A Nanobody Against a Nocardia DUF6959 Protein

The target is a DUF6959 family protein from Nocardia, possibly just one domain of it. The binder is a nanobody of 122 residues.

Target sequence: MKFDAEIIGTEGDYSLVAWEGRRFPGLLVQGDSLSILLDTLEESISELREGNVDDGMFALEAALAAVRSMIGSYERLMAYSGHPLPYAPRGNG

Starting design: QVQLVETGGGLVQAGGSLRLSCAASGNIDRHSILGWYRQAPGKQRELVAAILGDDVIYYADSVQGRFTISRDNAKNAVYLQMNSLTPEDTAVYFCNAKVHGGRGRPGFQKYWGQGTQVTVSS

Modelled complex:
């Protein structure tokens, strides 16, 4: 069974994608980007377990920044395309 | 393979400044973690500053406000501007790169320079 997907927009490495059967568009993340995120998280845990707190915290902050970048791109692309978010925006208080 | 070469170390009087440079060869990209470490005699190597891409930066408390890490992607280089130096900054400074292994190996591949001596006289 085949179905089509539509690229709604792209920002940097991330694309917003819609396909049949899904209420909200999703963010397309490349496999190498996912692998890099995993490597960064595992580096964080490894360094923390070895007692290298500054190294581990930096890798953790780096991984968090990557996820925040994904969420930021998703939200900008959703707004530009007129889609409401499927969750409450974190916002600026 | 990545090779790292540090330059810019030397002897400087307290209160002075130095700029360390690290030239990288090989595959360094915006996903690589670049950092400066230092090791004083009889002490463990410690992280001084790190940078990922253009927006994630770390400084050790002992250097915050005095040292600035930066990178130049066109020259494949990372820098450490060190101001207001004190004798406690005396150490061998090492450049480090953590590079994703791609198809070759999972996880970060870690590369170290040979180090450059910084000596701060009182």
């Amino acid at each position: 069974m085949k179905f089509d997907a539509e690229i709604i927009g792209t920002e940097g490495d991330y694309s917003l994608v819609a396909w049949e059967g899904r209420r909200f568009p999703g963010l397309l993340v490349q496999g190498d980007s996912l692998s890099i995120l995993l490597d960064t998280l595992e580096e964080s845990i490894s360094e923390l377990r070895e007692g290298n707190v500054d190294d581990g915290m930096f890798a953790l902050e780096a991984a968090l920044a990557a996820v925040r970048s994904m969420i930021g791109s998703y939200e900008r692309l959703m707004a530009y395309s007129g889609h409401p978010l499927p969750y409450a925006p974190r916002g600026n208080g | 393979q990545v090779q790292l070469v540090e330059t810019g170390g030397g002897l400087v009087q307290a209160g002075g400044s130095l700029r360390l440079s690290c030239a990288a060869s090989g595959n360094i990209d915006r996903h690589s973690i670049l950092g400066w470490y230092r090791q004083a005699p009889g002490k463990q190597r410690e992280l001084v500053a790190a940078i990922l891409g253009d927006d994630v930066i770390y400084y050790a408390d002992s250097v915050q406000g005095r040292f600035t890490i930066s990178r130049d992607n066109a020259k494949n280089a990372v820098y450490l501007q060190m101001n207001s130096l004190t004798p406690e900054d005396t150490a061998v400074y090492f450049c480090n790169a953590k590079v994703h292994g791609g198809r070759g190996r999972p996880g970060f591949q870690k590369y170290w320079g040979q180090g450059t001596q910084v000596t701060v006289s009182s």

Residues are numbered sequentially along each chain, with no antibody numbering scheme. Every structure and outcome here comes from computational prediction of the interface, and none is measured.

The starting design lies against a largely helical, acidic surface. In CDR3, Lys98 and Lys110 form salt bridges with target Glu43 and Glu47, while His100, Gly107 and Phe108 gather around target Asp39. Ile33 of CDR1 and Ala50, Leu52, Val56 and Tyr58 of CDR2 surround the target's Phe58. Framework residues Tyr37 and Leu47 rest on target Asp55, and in CDR1, Arg30 and His31 reach target Asp13 and Ile36 respectively. Each round edits the running best, which at first is this design.

Round 1. With Tyr58Trp in CDR2, the binder is predicted to hold the target more firmly. The tyrosine lies against target Asp54 and Phe58 and hydrogen-bonds to the aspartate. Tryptophan gives up that bond but touches both residues, so its broader ring probably repays the loss through better packing. The edit is carried forward.

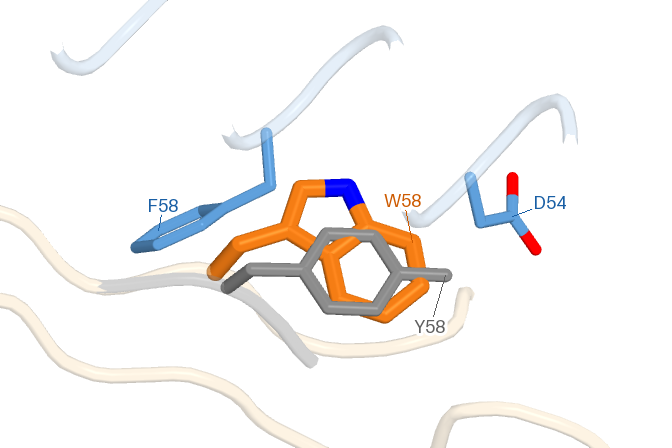
Tyr58Trp beside target Asp54 and Phe58, with the old side chain gray, the new one orange and target residues blue. These views use one predicted model apiece and draw its polar contacts as dashes; the text counts only contacts that most of the models share.

Round 2. With Lys110Arg in CDR3, predicted binding stays put. Arginine keeps the lysine's salt bridges to target Glu43 and Glu47, adds one to Glu50 and hydrogen-bonds to Ser46. Meanwhile, a bridge that binder Lys98 makes to target Asp55 in the running best disappears. A longer contact list need not mean a better design, and Lys110 stays.

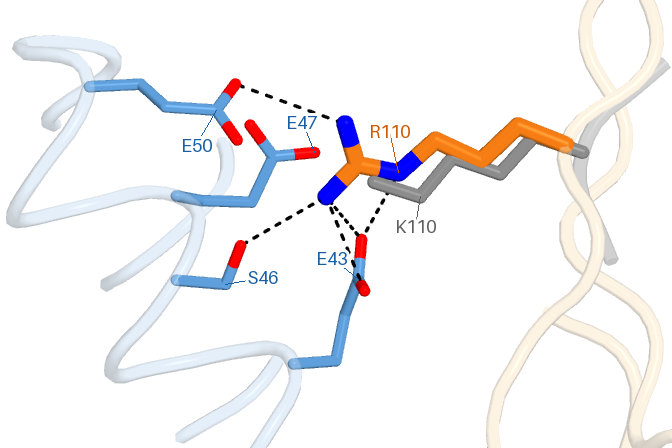
Lys110Arg with target Glu43, Ser46, Glu47 and Glu50.

Round 3. The binder with Arg30Asn in CDR1 and Leu52Asp in CDR2 is a far weaker predicted hit than the running best. Asn30 loses the salt bridge to target Asp13. Asp52 still touches target Phe58 and Ala62, but sets a negative charge against nonpolar groups, which is usually costly. Binder Val56 also leaves target Phe58, and Lys98 leaves target Asp55. Either edit could be responsible, and both are dropped.

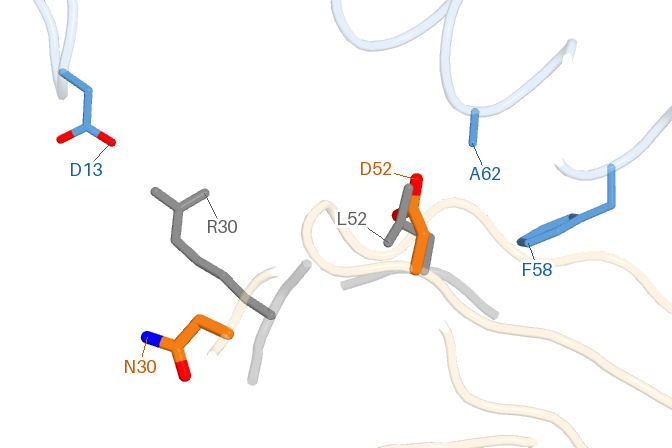
Arg30Asn and Leu52Asp with target Asp13, Phe58 and Ala62.

Round 4. With Leu52Ile and Lys110Arg applied, modelled binding is reduced. Arg110 and Lys98 behave as in round 2, where the effect is neutral, so suspicion falls on Ile52. It keeps target Phe58 but loses Ala62, perhaps because branching nearer the backbone changes its reach. Neither edit is kept.

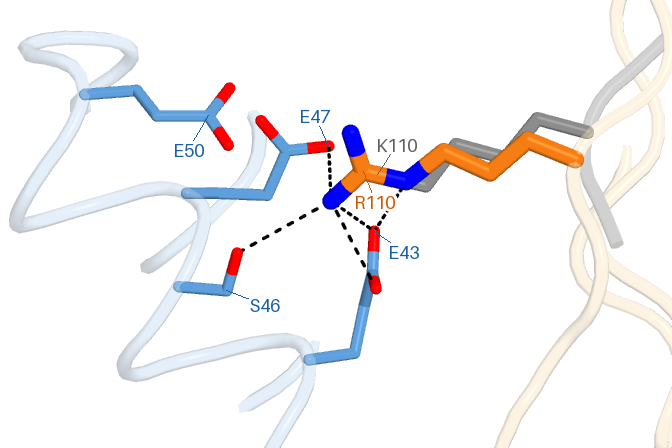
Lys110Arg, one edit of this pair, with target Glu43, Ser46, Glu47 and Glu50.

Round 5. The computed outcome of His100Met in CDR3 is a loss of engagement with the target. Histidine both packs against target Ile36 and hydrogen-bonds to Asp39, whereas methionine manages only the packing. The position seems to need a polar group for that carboxylate, and His100 stays.

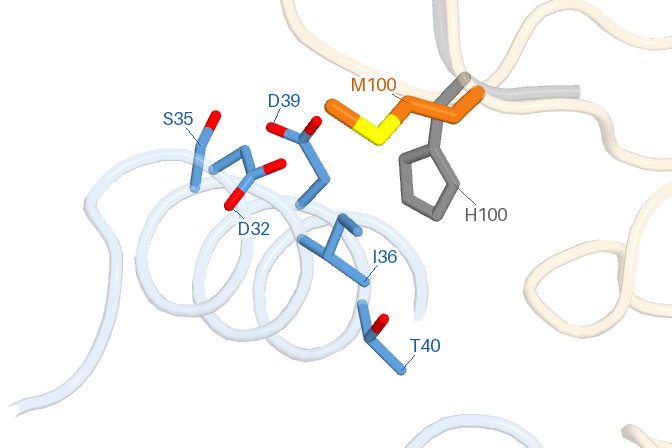
His100Met with target Ser35, Ile36, Asp39 and Thr40.

Round 6. With Lys98Met in CDR3, the binder is expected to hold the target far less firmly. The lysine sits among target Glu43, Glu47 and Asp55 and pairs with each. The methionine variant cannot be placed reliably on the target, so its contacts are unknown. Since methionine is similar in size but neutral, the missing charge is the likely cause. Lys98 stays.

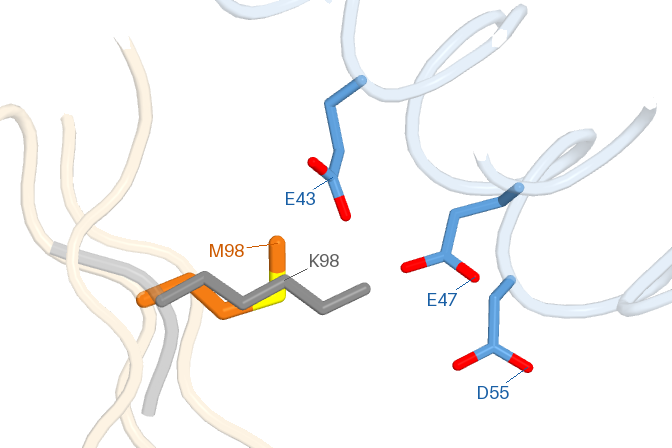
Lys98Met with target Glu43, Glu47 and Asp55.

Round 7. With Lys110Tyr, predicted binding goes down. Tyrosine still reaches target Glu43 and Glu47, but hydrogen bonds replace the salt bridges. Elsewhere, binder Phe108 slips off target Asp39 and Val56 picks up target Ala62. As arginine is tolerated here and tyrosine is not, positive charge appears to be what matters. The edit is dropped.

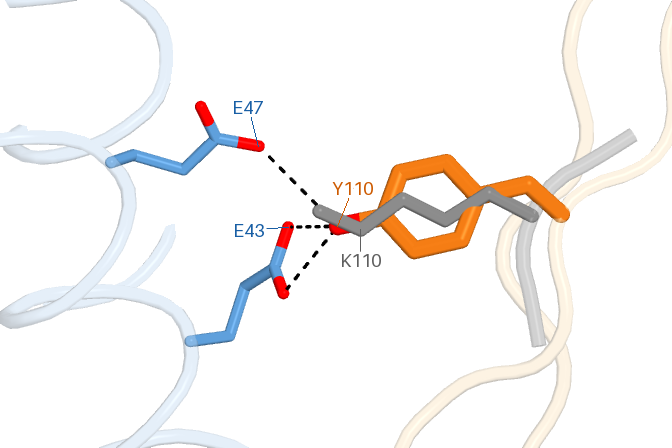
Lys110Tyr with target Glu43 and Glu47.

Round 8. The binder with Ala50Ser in CDR2 and Gly107Leu in CDR3 is a much weaker modelled hit than the running best. Ser50 touches target Phe58 as alanine does, though with a polar hydroxyl. Leu107 loses the glycine's backbone hydrogen bond to target Asp39 and only grazes Asp39 and Glu42. The loop may need a backbone shape that glycine permits, but the two effects cannot be separated. Both edits are dropped.

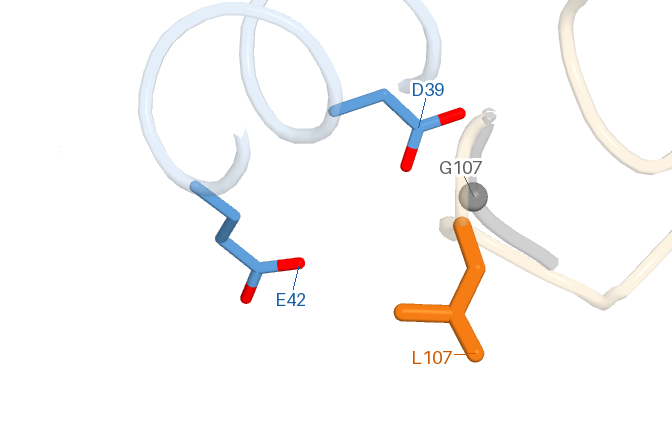
Gly107Leu, one edit of this pair, with target Asp39 and Glu42.

Round 9. With Ala50Tyr and Ile51Phe applied in CDR2, predicted binding is sharply reduced. In the running best, Ala50 sits against target Phe58 and Ile51 hardly meets it. The variant yields no dependable arrangement of the complex. Adjacent large rings might crowd the interface or disturb the nanobody itself, and neither is kept.

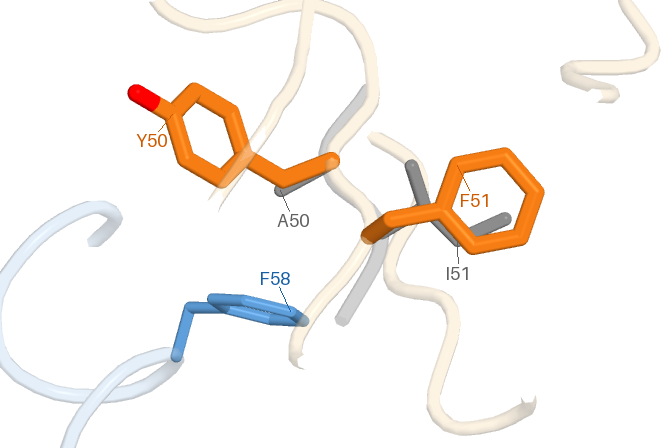
Ala50Tyr and Ile51Phe near target Phe58, with the variant laid onto the earlier design's pose.

Round 10. The predicted outcome of Ile33Thr in CDR1 is a loss. Both side chains touch target Phe58, but threonine is smaller and more polar, so it probably covers the ring less well. Binder Val56 gains target Ala62, while Lys98 stops packing against target Glu43. Ile33 stays.

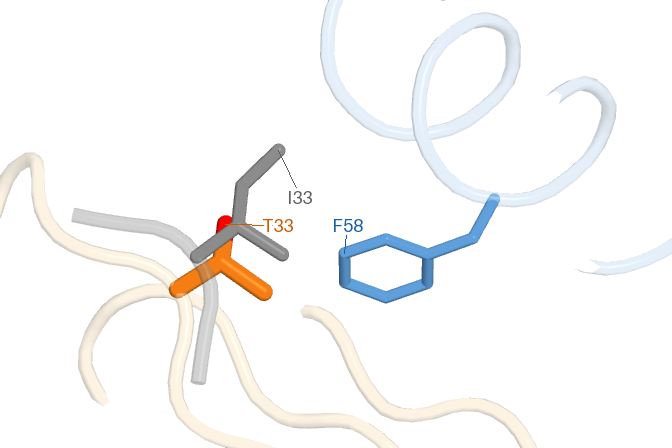
Ile33Thr with target Phe58.

Round 11. With Trp58Tyr and His100Arg, the binder is modelled as holding the target about as firmly as before. The restored Tyr58 packs against target Asp54 and Phe58. Arg100 keeps target Ile36, turns the hydrogen bond with Asp39 into a salt bridge and adds a hydrogen bond to Ser35. Because Trp58Tyr undoes the gain of round 1, the tie suggests that Arg100 makes up the difference. The running best is unchanged.

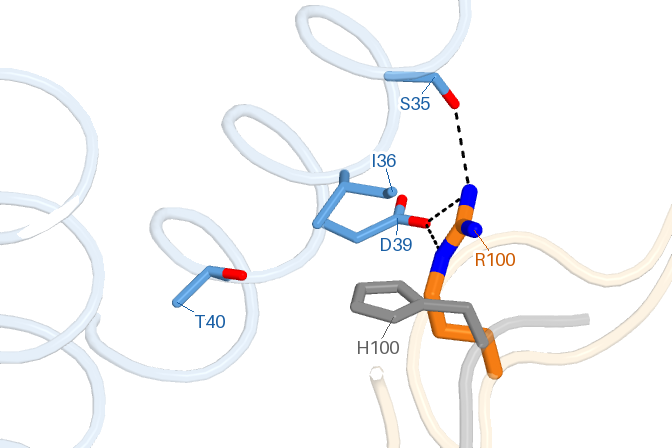
His100Arg, one edit of this pair, with target Ser35, Ile36, Asp39 and Thr40.

Round 12. With Ile57Thr in CDR2, computed binding goes down. Either residue only brushes target Phe58. Binder His100 gains target Ser35, and Lys98 loses its bridge to target Asp55, but that bridge also vanishes in round 2 at no net cost. The contacts do not explain this result. Ile57 stays.

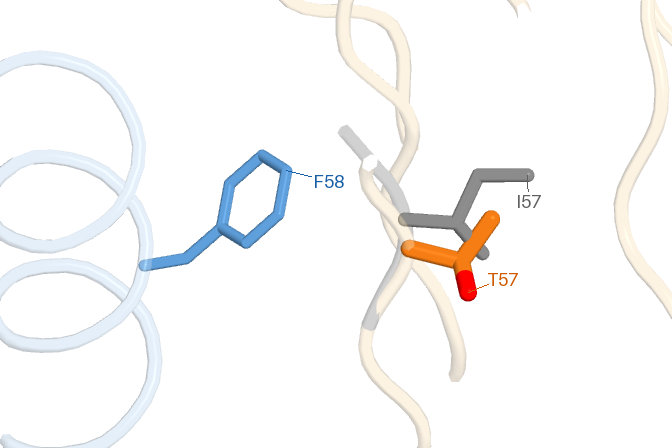
Ile57Thr with target Phe58.

Round 13. The binder with His31Thr in CDR1 is a predicted hit comparable to the running best. Threonine takes over the packing against target Ile36. Neighboring Arg30 loses its salt bridge to target Asp13, which hints that the bridge matters little and that Asp52 is the larger problem in round 3. The edit is not adopted.

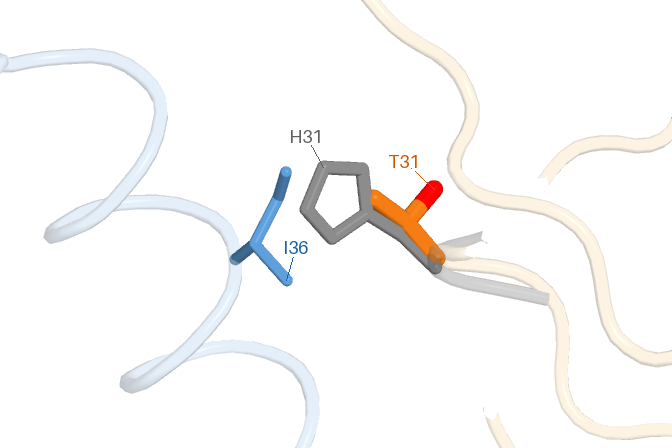
His31Thr with target Ile36.

Round 14. With Ala50Tyr applied alone, modelled binding is greatly reduced. The tyrosine retains the alanine's contact with target Phe58, and also packs against and hydrogen-bonds to Asp55. Despite these additions, the ring is probably too bulky for the space. This edit would suffice to explain round 9, leaving the effect of Ile51Phe unknown. Ala50 stays.

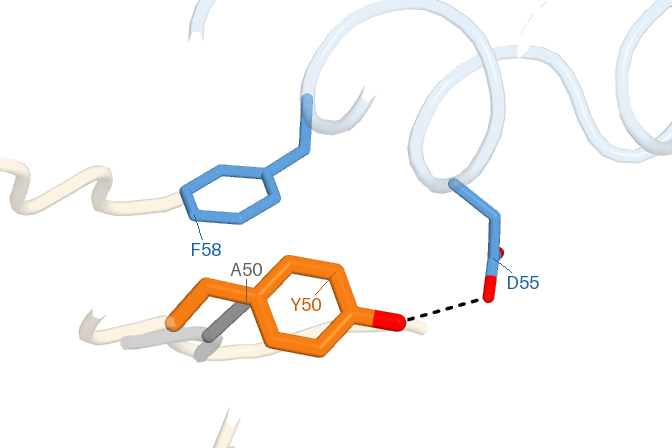
Ala50Tyr with target Asp55 and Phe58.

Round 15. The computed outcome of His31Asn is essentially no change. Asparagine rests against target Ile36, as histidine and threonine do, so this contact seems undemanding about shape. The running best keeps His31.

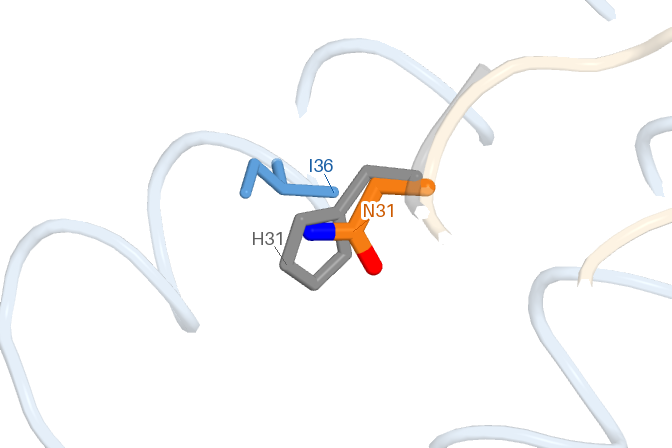
His31Asn with target Ile36.

Round 16. With Leu52Tyr, the binder is predicted to grip the target more firmly. Tyrosine touches target Phe58 and Ala62 just as leucine does, but its flat ring likely covers that nonpolar patch more fully. Binder Ile33 now reaches target Ala59 too, although Lys98 loses target Asp55 and Phe108 loses target Asp39. The edit joins Trp58 in the running best.

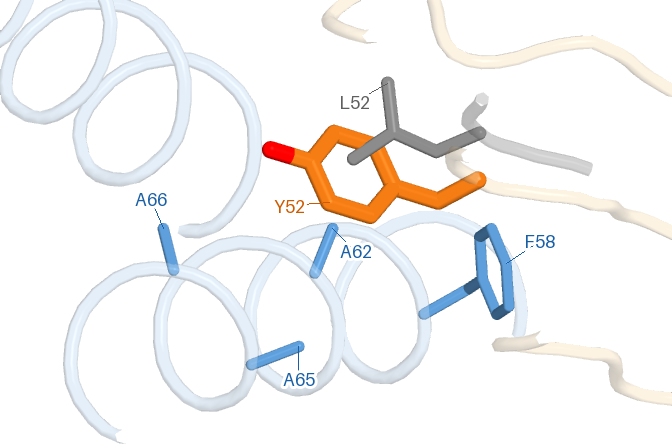
Leu52Tyr with target Phe58, Ala62, Ala65 and Ala66.

Round 17. With His100Arg and Lys110Arg together, predicted binding goes up. Arg100 keeps target Ile36, forms a salt bridge with Asp39 and hydrogen-bonds to Ser35. Arg110 extends the lysine's bridges to target Glu50, hydrogen-bonds to Ser46 and packs along Glu47. Binder Phe108 also regains target Asp39. Arginine's wide, charged tip suits this acidic helix. Rounds 2 and 11 hint that Arg100 contributes more, but neither edit is tested alone alongside Tyr52. Both are carried forward.

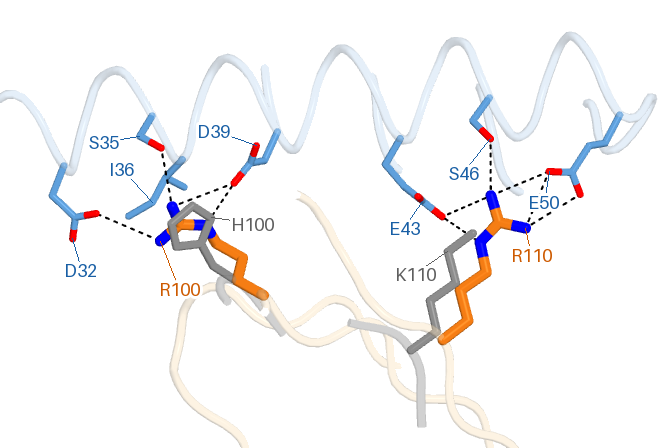
His100Arg and Lys110Arg with target Ser35, Ile36, Asp39, Glu43, Ser46 and Glu50.

Round 18. The binder with Tyr52Asp and Arg110Lys is a far weaker predicted hit than the running best. Asp52 keeps target Phe58 but loses Ala62, and Lys110 retreats to target Glu43 and Glu47. Binder Ile33, Val56 and Phe108 lose target Ala59, Phe58 and Thr40 respectively. Lysine and arginine tie in round 2, so the aspartate is the likelier cause, though it is never tested alone. Both edits are dropped.

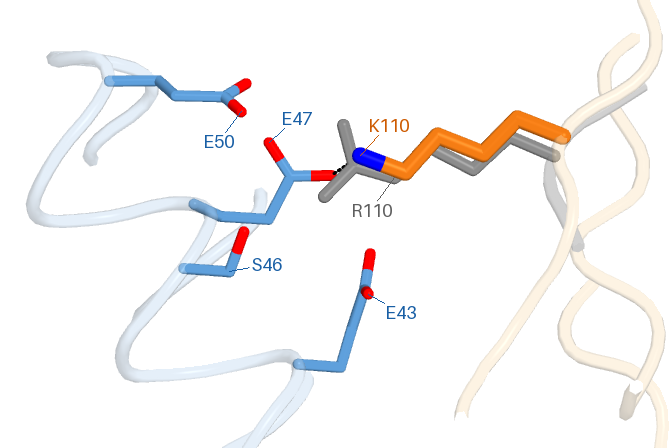
Arg110Lys, one edit of this pair, with target Glu43, Ser46, Glu47 and Glu50.

Round 19. With Tyr52Phe applied, modelled binding is maintained. Phenylalanine keeps target Phe58 and Ala62 and also touches Thr40. Removing the hydroxyl has no evident cost, which suggests that the ring provides the benefit at this position. Tyr52 stays.

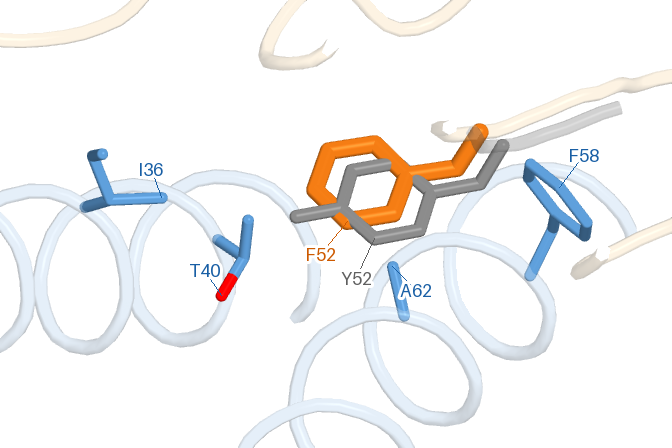
Tyr52Phe with target Ile36, Thr40, Phe58 and Ala62.

The best design overall is that of round 17, which carries Leu52Tyr, Tyr58Trp, His100Arg and Lys110Arg. It is predicted to bind far better than the starting design, with a confidently modelled interface.

Final design: QVQLVETGGGLVQAGGSLRLSCAASGNIDRHSILGWYRQAPGKQRELVAAIYGDDVIWYADSVQGRFTISRDNAKNAVYLQMNSLTPEDTAVYFCNAKVRGGRGRPGFQRYWGQGTQVTVSS

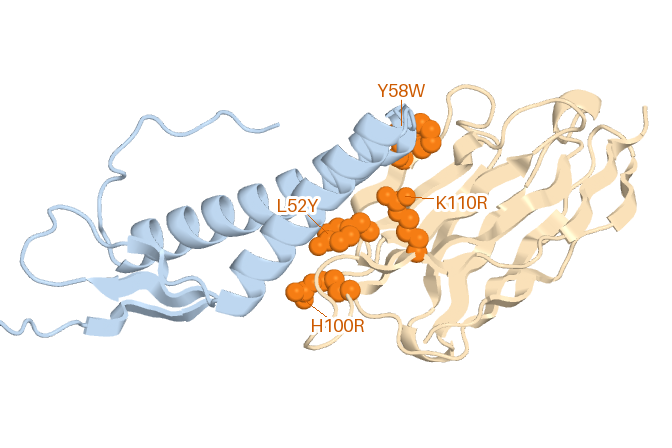
The whole final complex, with the target pale blue, the binder pale orange and the side chains that differ from the start as orange spheres.

The predictions favor a binder that serves two regions of this target. Around the target's Phe58 and Ala62, they favor nonpolar side chains of the right size: tryptophan at binder position 58, tyrosine or phenylalanine at 52, isoleucine at 33 and a small alanine at 50. Along the acidic stretch of target Asp39, Glu43, Glu47 and Glu50, they favor positive charge: lysine at binder position 98 and arginine at 100 and 110, although lysine at 110 does as well in an earlier design. Binder Tyr37, Leu47 and Phe108 remain in contact but are never varied, and position 31 accepts histidine, threonine or asparagine.

The predictions argue against neutral replacements at binder positions 98 and 110, methionine at 100, a bulky ring at 50, and threonine at 33 or 57. On evidence from paired edits only, they also discourage aspartate or isoleucine at 52 and combining Ala50Ser with Gly107Leu.